A nanobody against ribosomal protein bS20

The surface covered by the nanobody had two parts: a short loop running into a helix, and the strand at the end of the target chain. The target was the bacterial small ribosomal subunit protein bS20. All structures and binding outcomes described here were computed predictions, not measurements.

Target sequence: MRLVANTKSAKKRILIIRKRTMRNKAIRSAVKTAIKKFEMALKVKPAEEARELLRQAVRALDKAVTKGVIHKNTASRKKSRLTRKFNSVYKAS

Starting nanobody: DVQLVESGGGLVQAGGSLRLSCAASGFTSSNATIYWGRQAPGKGREWVSDINKEGNRKYYASSVKGRFTISRDNAKNTLYLQMNNLKPEDTALYYCVKSYYGAGYTSYVWGQGTQVTVSS

A model of the two together, with the target as the first chain:
């Protein structure tokens, strides 16, 4: 049997879900943007600039895990892939 | 105002060597990076190598690692690129770049470049 709650309670739940959905979308977008900026710098920008962009992408992924938007294992896989890309392009002496 | 002047380019046969110099004049801040790039005919600009201010962290593109050596002389404000075992695909205009991060964006100063042509 479905409980017919008052309209205020139903409206409050809808608003909470919409707010959480918008927050989560913003976090995912920030991750995608940070990764794209890093990938666009590869082979074009010096190592120090590319490394800073890598750090920003790692921070965005870690925030996404902390906020429950991305699973820890997914973030770890992405961080490993980005780090391997950096090392393949910028060969240290 | 900072000026960057490259020299040492030329025509060499494959397997040959060249040493490029980049003389920097004017003020250089501690947040600036000076690095080597190149542009082959009909292609986009490519980062080649960079070195930190202290000279103890050096990076190379995979295509030049083991053949090119970057160095700097801070007393002369000069950046060097020793290029050994040159290949035809190294043919490009070689330029040094000063990059500086400030006020939320990166700004750049470019040298005019020095041509390197490697014949087969």
């Amino acid at each position: 049997m479905r409980l017919v709650a008052n309209t205020k309670s139903a409206k409050k739940r809808i608003l909470i879900i919409r707010k959480r959905t918008m927050r989560n979308k913003a976090i995912r977008s920030a991750v995608k943007t940070a990764i794209k900026k890093f990938e666009m710098a590869l082979k074009v920008k010096p190592a120090e600039e590319a490394r800073e962009l890598l750090r920003q992408a790692v921070r965005a992924l870690d925030k996404a895990v902390t906020k429950g938007v991305i699973h820890k294992n997914t973030a770890s896989r992405k961080k490993s892939r980005l780090t391997r890309k950096f090392n393949s392009v910028y060969k240290a002496s | 105002d900072v000026q960057l002047v490259e020299s040492g380019g030329g025509l060499v046969q494959a397997g040959g060597s060249l040493r490029l110099s980049c003389a920097a004049s004017g003020f250089t801040s501690s947040n600036a990076t000076i690095y080597w790039g190149r542009q082959a005919p009909g292609k986009g600009r490519e980062w080649v190598s960079d070195i930190n201010k202290e000279g103890n962290r050096k990076y190379y593109a995979s295509s030049v690692k083991g053949r090119f050596t970057i160095s700097r002389d801070n007393a002369k404000n000069t950046l060097y690129l020793q290029m050994n075992n040159l290949k035809p695909e190294d043919t490009a205009l070689y330029y040094c770049v000063k990059s500086y991060y400030g006020a939320g964006y990166t700004s750049y100063v470019w040298g005019q470049g020095t041509q390197v042509t490697v014949s087969s």

Residues are numbered sequentially along each chain, not by an antibody scheme. In the starting complex, the binder's Thr33, Tyr35, Trp47 and Asp50 gathered around target Pro46 in the loop, while binder Tyr108 hydrogen-bonded to target Lys45 and Glu49. The backbone of binder Lys58 and Tyr60 paired with the target's tail at Ser93 and Lys91. Each candidate was made from the best design so far, the template, and its mutations were kept only if it fared better.

1. When Lys58His/Tyr59Glu was modeled, the complex was greatly destabilized. In CDR2, Tyr59 had rested against target Ala47, Tyr90 and Ala92 and hydrogen-bonded to Arg51, while Lys58 had bonded through its backbone. The candidate could not be placed reliably. A carboxylate probably suited this largely nonpolar patch poorly, although His58 may have shared the blame.

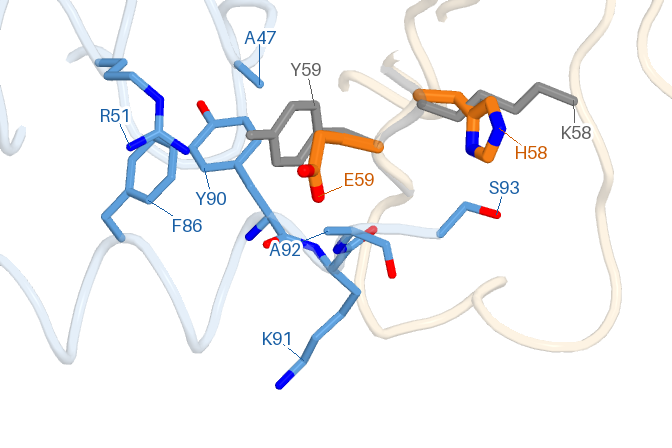
Lys58His/Tyr59Glu laid onto the template's pose, with old side chains gray, new ones orange, and target residues, including Arg51, Tyr90 and Ser93, blue. These views use one predicted model apiece and draw its polar contacts as dashes; the text goes by what most predictions agree on, which may be fewer bonds.

2. Swapped into the template, Tyr35Trp/Tyr59Met boosted predicted binding. Trp35 in CDR1 kept the contact with target Pro46, offering a broader aromatic face to the proline ring. Met59 gave up the hydrogen bond to target Arg51 but added Lys91 to its contacts with Ala47, Tyr90 and Ala92, perhaps because a flexible chain followed the strand more closely. Either mutation could have supplied the gain, and both entered the template.

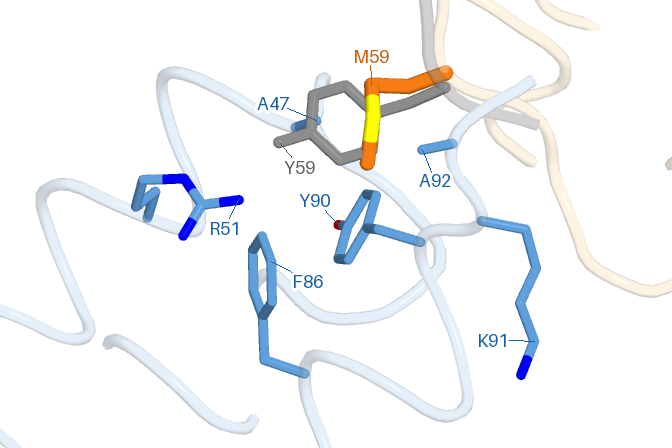
Tyr59Met among target Ala47, Arg51 and Tyr90 to Ala92.

3. Predicted binding strength for Tyr101Asn/Thr106Tyr was higher than for the template. In CDR3, position 101 made no lasting contact before or after, and Tyr106 lay against target Glu49 as threonine had. Nearby, binder Ser99 gained a hydrogen bond to Glu49, and binder Tyr108 now packed against it too. The loop seemed to have settled around the glutamate, and both mutations were carried forward.

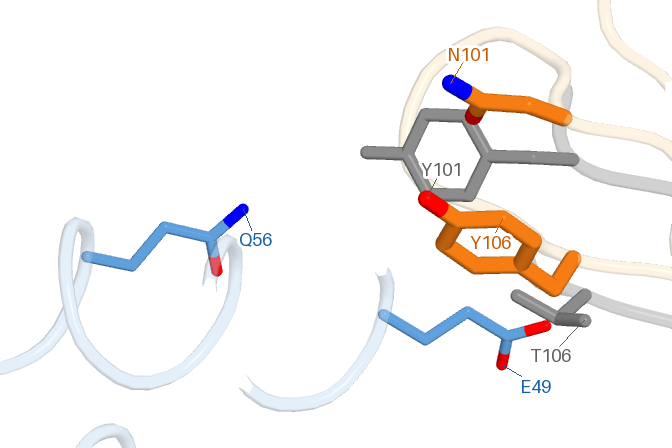
Tyr101Asn/Thr106Tyr with target Glu49 and Gln56.

4. Within the binder, Asp50Trp/Lys58Ser sharply decreased the computed affinity. Asp50 in CDR2 had touched target Pro46 and hydrogen-bonded to the backbone of Ala47, and Lys58 had paired with target Ser93. No dependable arrangement emerged. An indole cannot accept a hydrogen bond as aspartate does, which may explain part of the loss.

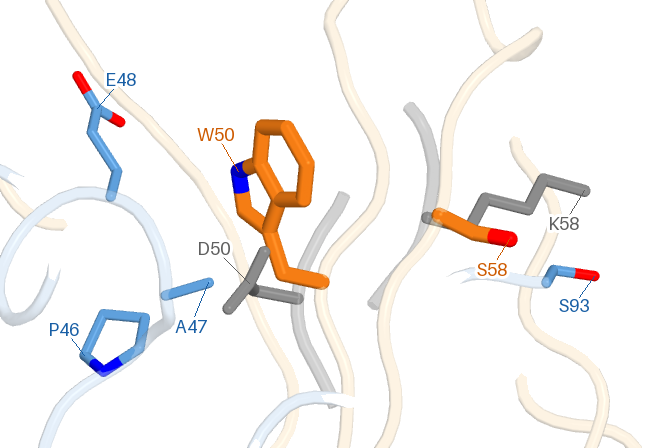
Asp50Trp/Lys58Ser with target Pro46, Ala47, Glu48 and Ser93.

5. The Met59Glu/Tyr106Arg candidate was built from the template and was predicted to be much the weaker binder. It replaced side chains that had packed against the target's strand and Glu49. Arginine might have paired with that glutamate, but the binder's position was too uncertain to tell. As in candidate 1, an acid at position 59 was a plausible liability.

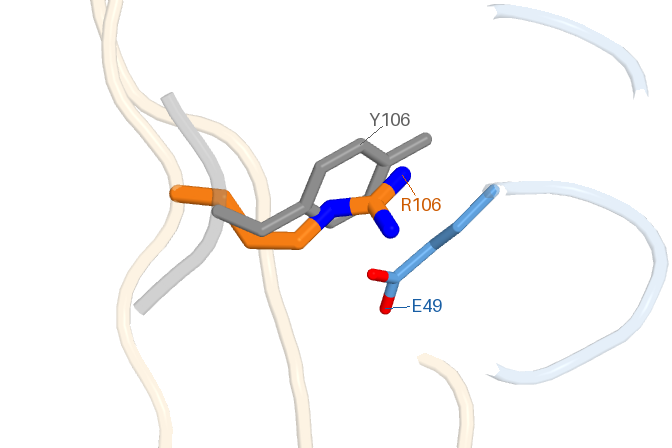
Tyr106Arg laid onto the template's pose beside target Glu49.

6. After Trp35Met/Ser99Tyr, the modeled binder held the target far more loosely than the template did. Both new side chains touched target Pro46, and binder Ser62 gained a backbone bond to target Val89. However, position 99 lost its bond to target Glu49, and binder Tyr108 lost its hold on Lys45 and its packing against Glu49. The bulky Tyr99 may have displaced it.

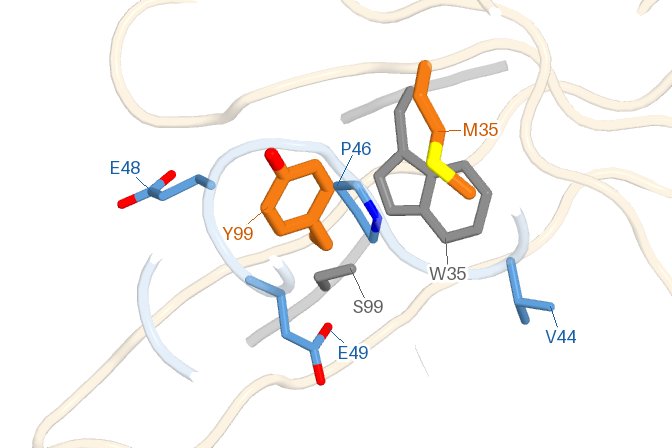
Trp35Met/Ser99Tyr with target Val44, Pro46, Glu48 and Glu49.

7. When Asp50Trp/Met59Tyr was modeled, the complex was strongly destabilized. Tyr59 recovered its hydrogen bond to target Arg51 and reached Phe86. Trp50 lay against target Pro46 and Glu48 but lacked the bond to the Ala47 backbone. The added aromatic surface apparently could not make up for that polar anchor.

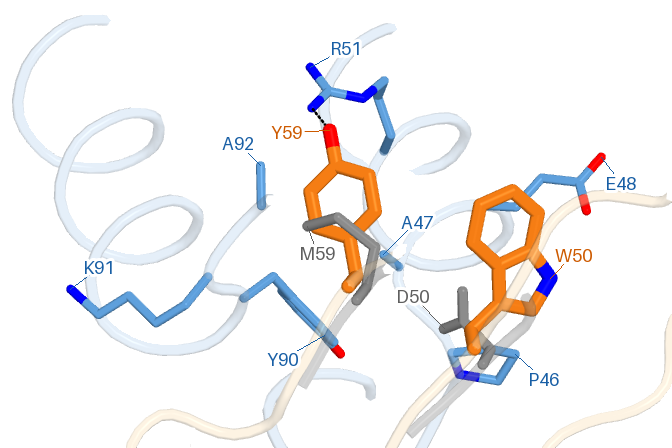
Asp50Trp/Met59Tyr with target Pro46 to Glu48, Arg51 and Tyr90.

8. Introduced into the template, Ser99Arg/Tyr108Leu severely impaired predicted binding. Arg99 formed a salt bridge with target Glu49, and binder Ser62 bonded to the backbone of target Val89. Yet Leu108 kept none of the tyrosine's contacts with target Lys45 and Glu49, and binder Tyr106 came away from Glu49. A charge pair seemed a poor exchange for the tyrosines' grip.

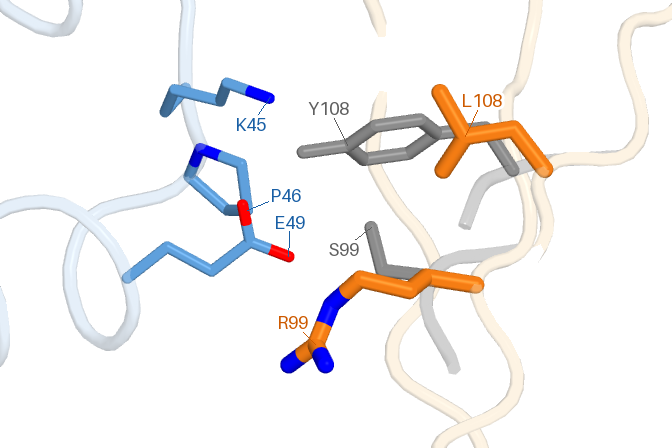
Ser99Arg/Tyr108Leu with target Lys45, Pro46 and Glu49.

9. Computed binding strength for Asp50Met/Met59Leu was far lower than for the template. No trustworthy complex was found, so the fit of Leu59 against the target's strand could not be judged. Methionine is slimmer than tryptophan, which suggested that the trouble at position 50 lay in losing aspartate's bond to target Ala47, and not in bulk alone.

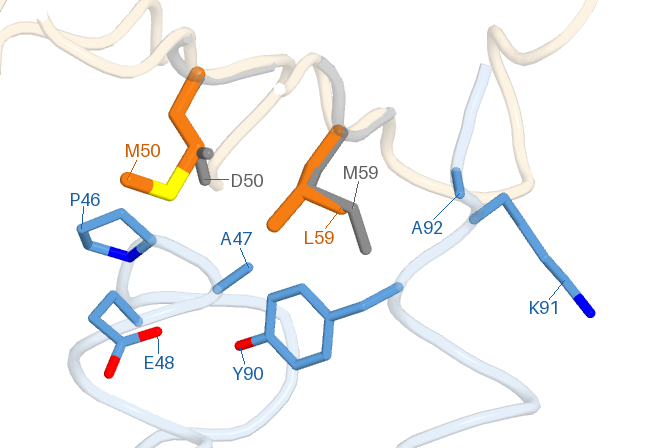
Asp50Met/Met59Leu laid onto the template's pose near target Pro46, Ala47 and Tyr90.

10. In the binder, Trp35Ile/Tyr106Pro greatly decreased the expected affinity. The mutations removed the aromatic rings that had met target Pro46 and Glu49, and the candidate found no well-defined placement. Proline may also have distorted CDR3, but the two effects could not be separated.

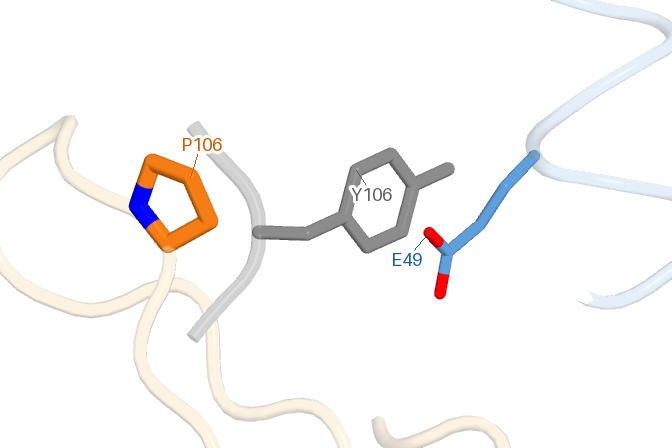
Tyr106Pro laid onto the template's pose beside target Glu49.

11. Built from the template, Tyr106Ile/Tyr108Asp was by far the weaker binder in the prediction. Ile106 still touched target Glu49. Asp108 made a salt bridge with target Lys45 but also brought its negative charge close to Glu49. Neutral tyrosine had hydrogen-bonded to both of these oppositely charged residues, whereas aspartate presumably attracted one and repelled the other.

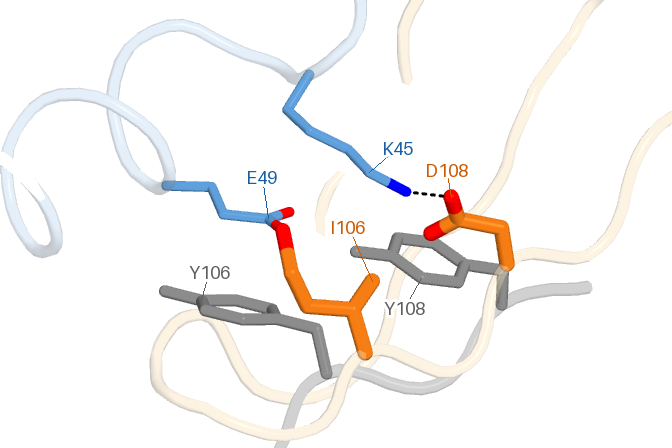
Tyr106Ile/Tyr108Asp with target Lys45 and Glu49.

12. After Ser99Trp/Tyr108Asn, the binder was predicted to hold on much more loosely. Trp99 kept a hydrogen bond to target Glu49 and packed against both it and Glu48. Asn108 made no persistent contact. Although polar, it was probably too short to reach target Lys45 and Glu49 as tyrosine had.

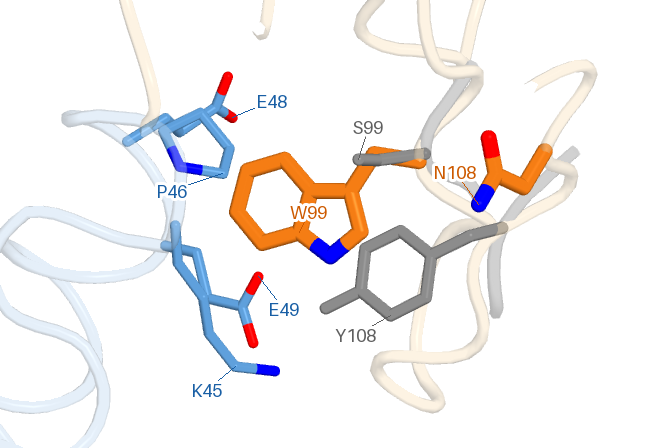
Ser99Trp/Tyr108Asn with target Lys45, Pro46, Glu48 and Glu49.

13. When Ser99Leu/Tyr106His was modeled, the complex was destabilized. Leucine had no hydroxyl to continue serine's bond to target Glu49, and neither new residue stayed in touch with the target. Binder Tyr108 also stopped packing against Glu49, suggesting that these CDR3 side chains supported one another.

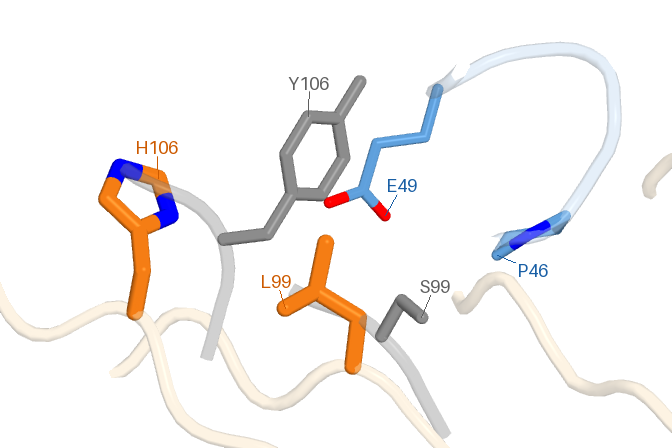
Ser99Leu/Tyr106His with target Pro46 and Glu49.

14. Swapped into the template, Met59Tyr/Tyr106Thr impaired predicted binding. Both mutations restored starting residues. Tyr59 regained its bond to target Arg51 but lost Lys91, and Thr106 only grazed target Glu49. Because binder Trp35 and Asn101 remained, at least one of Met59 and Tyr106 appeared to contribute to the template's advantage.

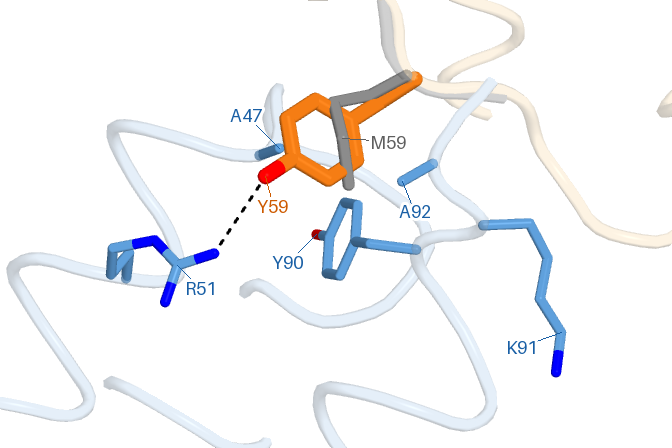
Met59Tyr with target Ala47, Arg51 and Tyr90 to Ala92.

15. Expected binding strength for Asp50Ile/Lys58Ser fell far below that of the template. The candidate took up no convincing position. Serine could in principle have kept the backbone bond to target Ser93, but an isoleucine side chain could not bond to target Ala47, making position 50 the likelier cause.

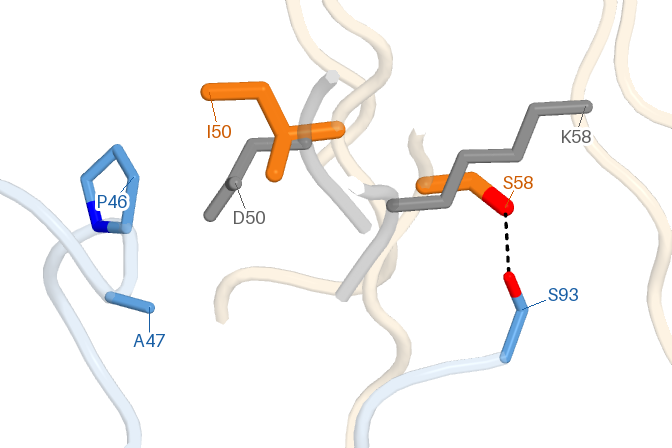
Asp50Ile/Lys58Ser with target Pro46, Ala47 and Ser93.

16. Within the binder, Met59Phe/Tyr108Thr decreased the modeled affinity. Like tyrosine, Phe59 covered target Ala47, Tyr90 and Ala92 but missed Lys91. The small Thr108 lost touch with target Lys45 and Glu49. Both parts of the interface gave up contacts, so either could have accounted for the decline.

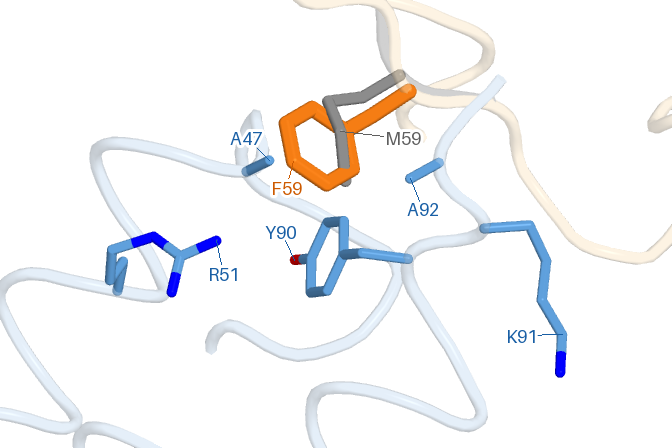
Met59Phe with target Ala47, Arg51 and Tyr90 to Ala92.

17. The Arg57Phe/Tyr106Ser candidate, made from the template, was computed to be a much weaker binder. Phe57 in CDR2 removed a positive charge near target Arg51 and instead met target Val58 and Lys79. Meanwhile, target Glu49 lost its packing with binder positions 106 and 108 and its bond to binder Ser99. Any relief of repulsion was apparently outweighed.

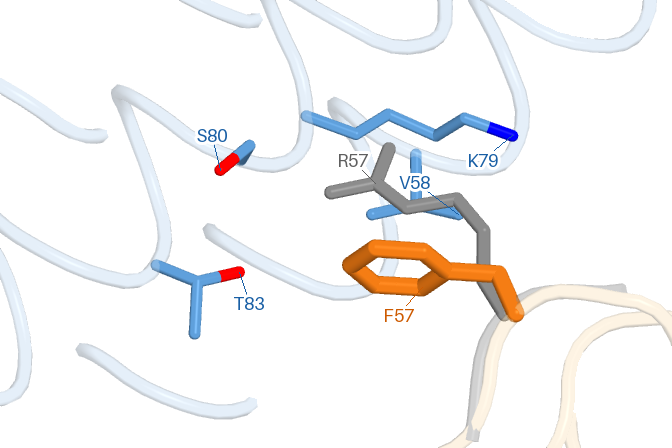
Arg57Phe, with the template laid onto the candidate's pose, near target Val58, Lys79, Ser80 and Thr83.

18. After Met59Leu/Tyr106His, the binder's predicted hold was looser than the template's. The branched Leu59 kept target Tyr90 and Ala92 but lost Ala47 and Lys91, and binder Lys58 and Lys65 lost their hydrogen bonds to the target's tail. His106 again failed to engage target Glu49, and binder Tyr108 no longer packed against target Lys45. Two conservative-looking mutations seemed to have loosened their neighbors as well.

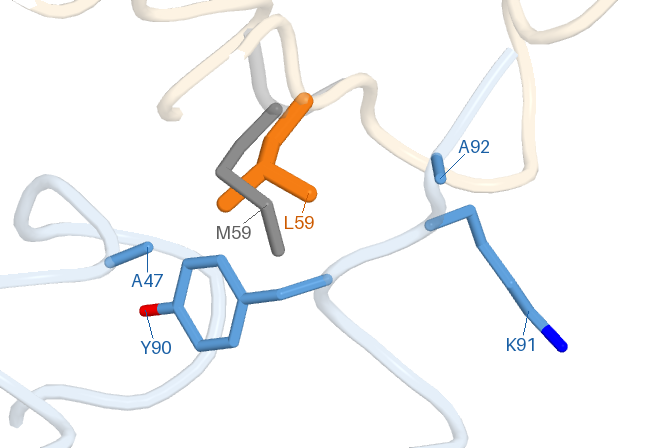
Met59Leu with target Ala47 and Tyr90 to Ala92.

The best design overall was candidate 3, which carried Tyr35Trp/Tyr59Met/Tyr101Asn/Thr106Tyr. It was predicted to bind better than the starting nanobody, and its interface was modeled with moderate confidence.

Final nanobody: DVQLVESGGGLVQAGGSLRLSCAASGFTSSNATIWWGRQAPGKGREWVSDINKEGNRKMYASSVKGRFTISRDNAKNTLYLQMNNLKPEDTALYYCVKSYNGAGYYSYVWGQGTQVTVSS

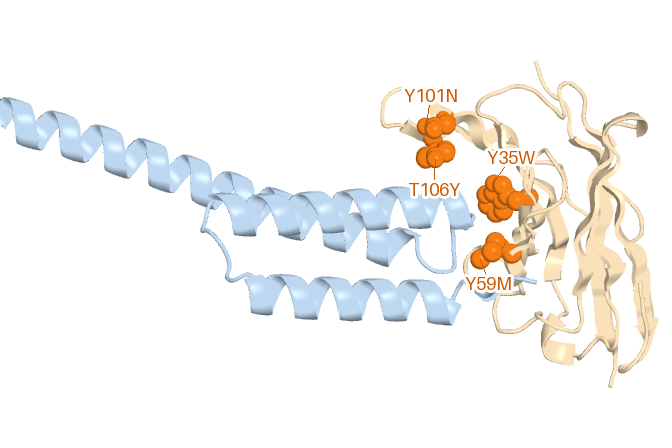
The final complex, with the target pale blue, the binder pale orange and the side chains that differ from the start as orange spheres.

Because mutations always came in pairs, preferences at single positions remained inferences. At the target's loop, the predictions favored aromatic binder residues, Trp35 and the unvaried Trp47, against Pro46, with binder Asp50 bonding to the backbone of target Ala47. Along the target's tail, they favored a flexible, nonpolar methionine at binder position 59, flanked by backbone pairing from positions 58 and 60. Around target Lys45 and Glu49, they favored neutral, hydroxyl-bearing residues in CDR3: a small serine at 99 and tyrosines at 106 and 108.

The predictions disfavored designs with a hydrophobic residue at binder position 50, glutamate at 59, a large side chain at 99, or a replacement for the favored rings at 35, 106 or 108. New salt bridges did not rescue candidates that had given up Tyr108.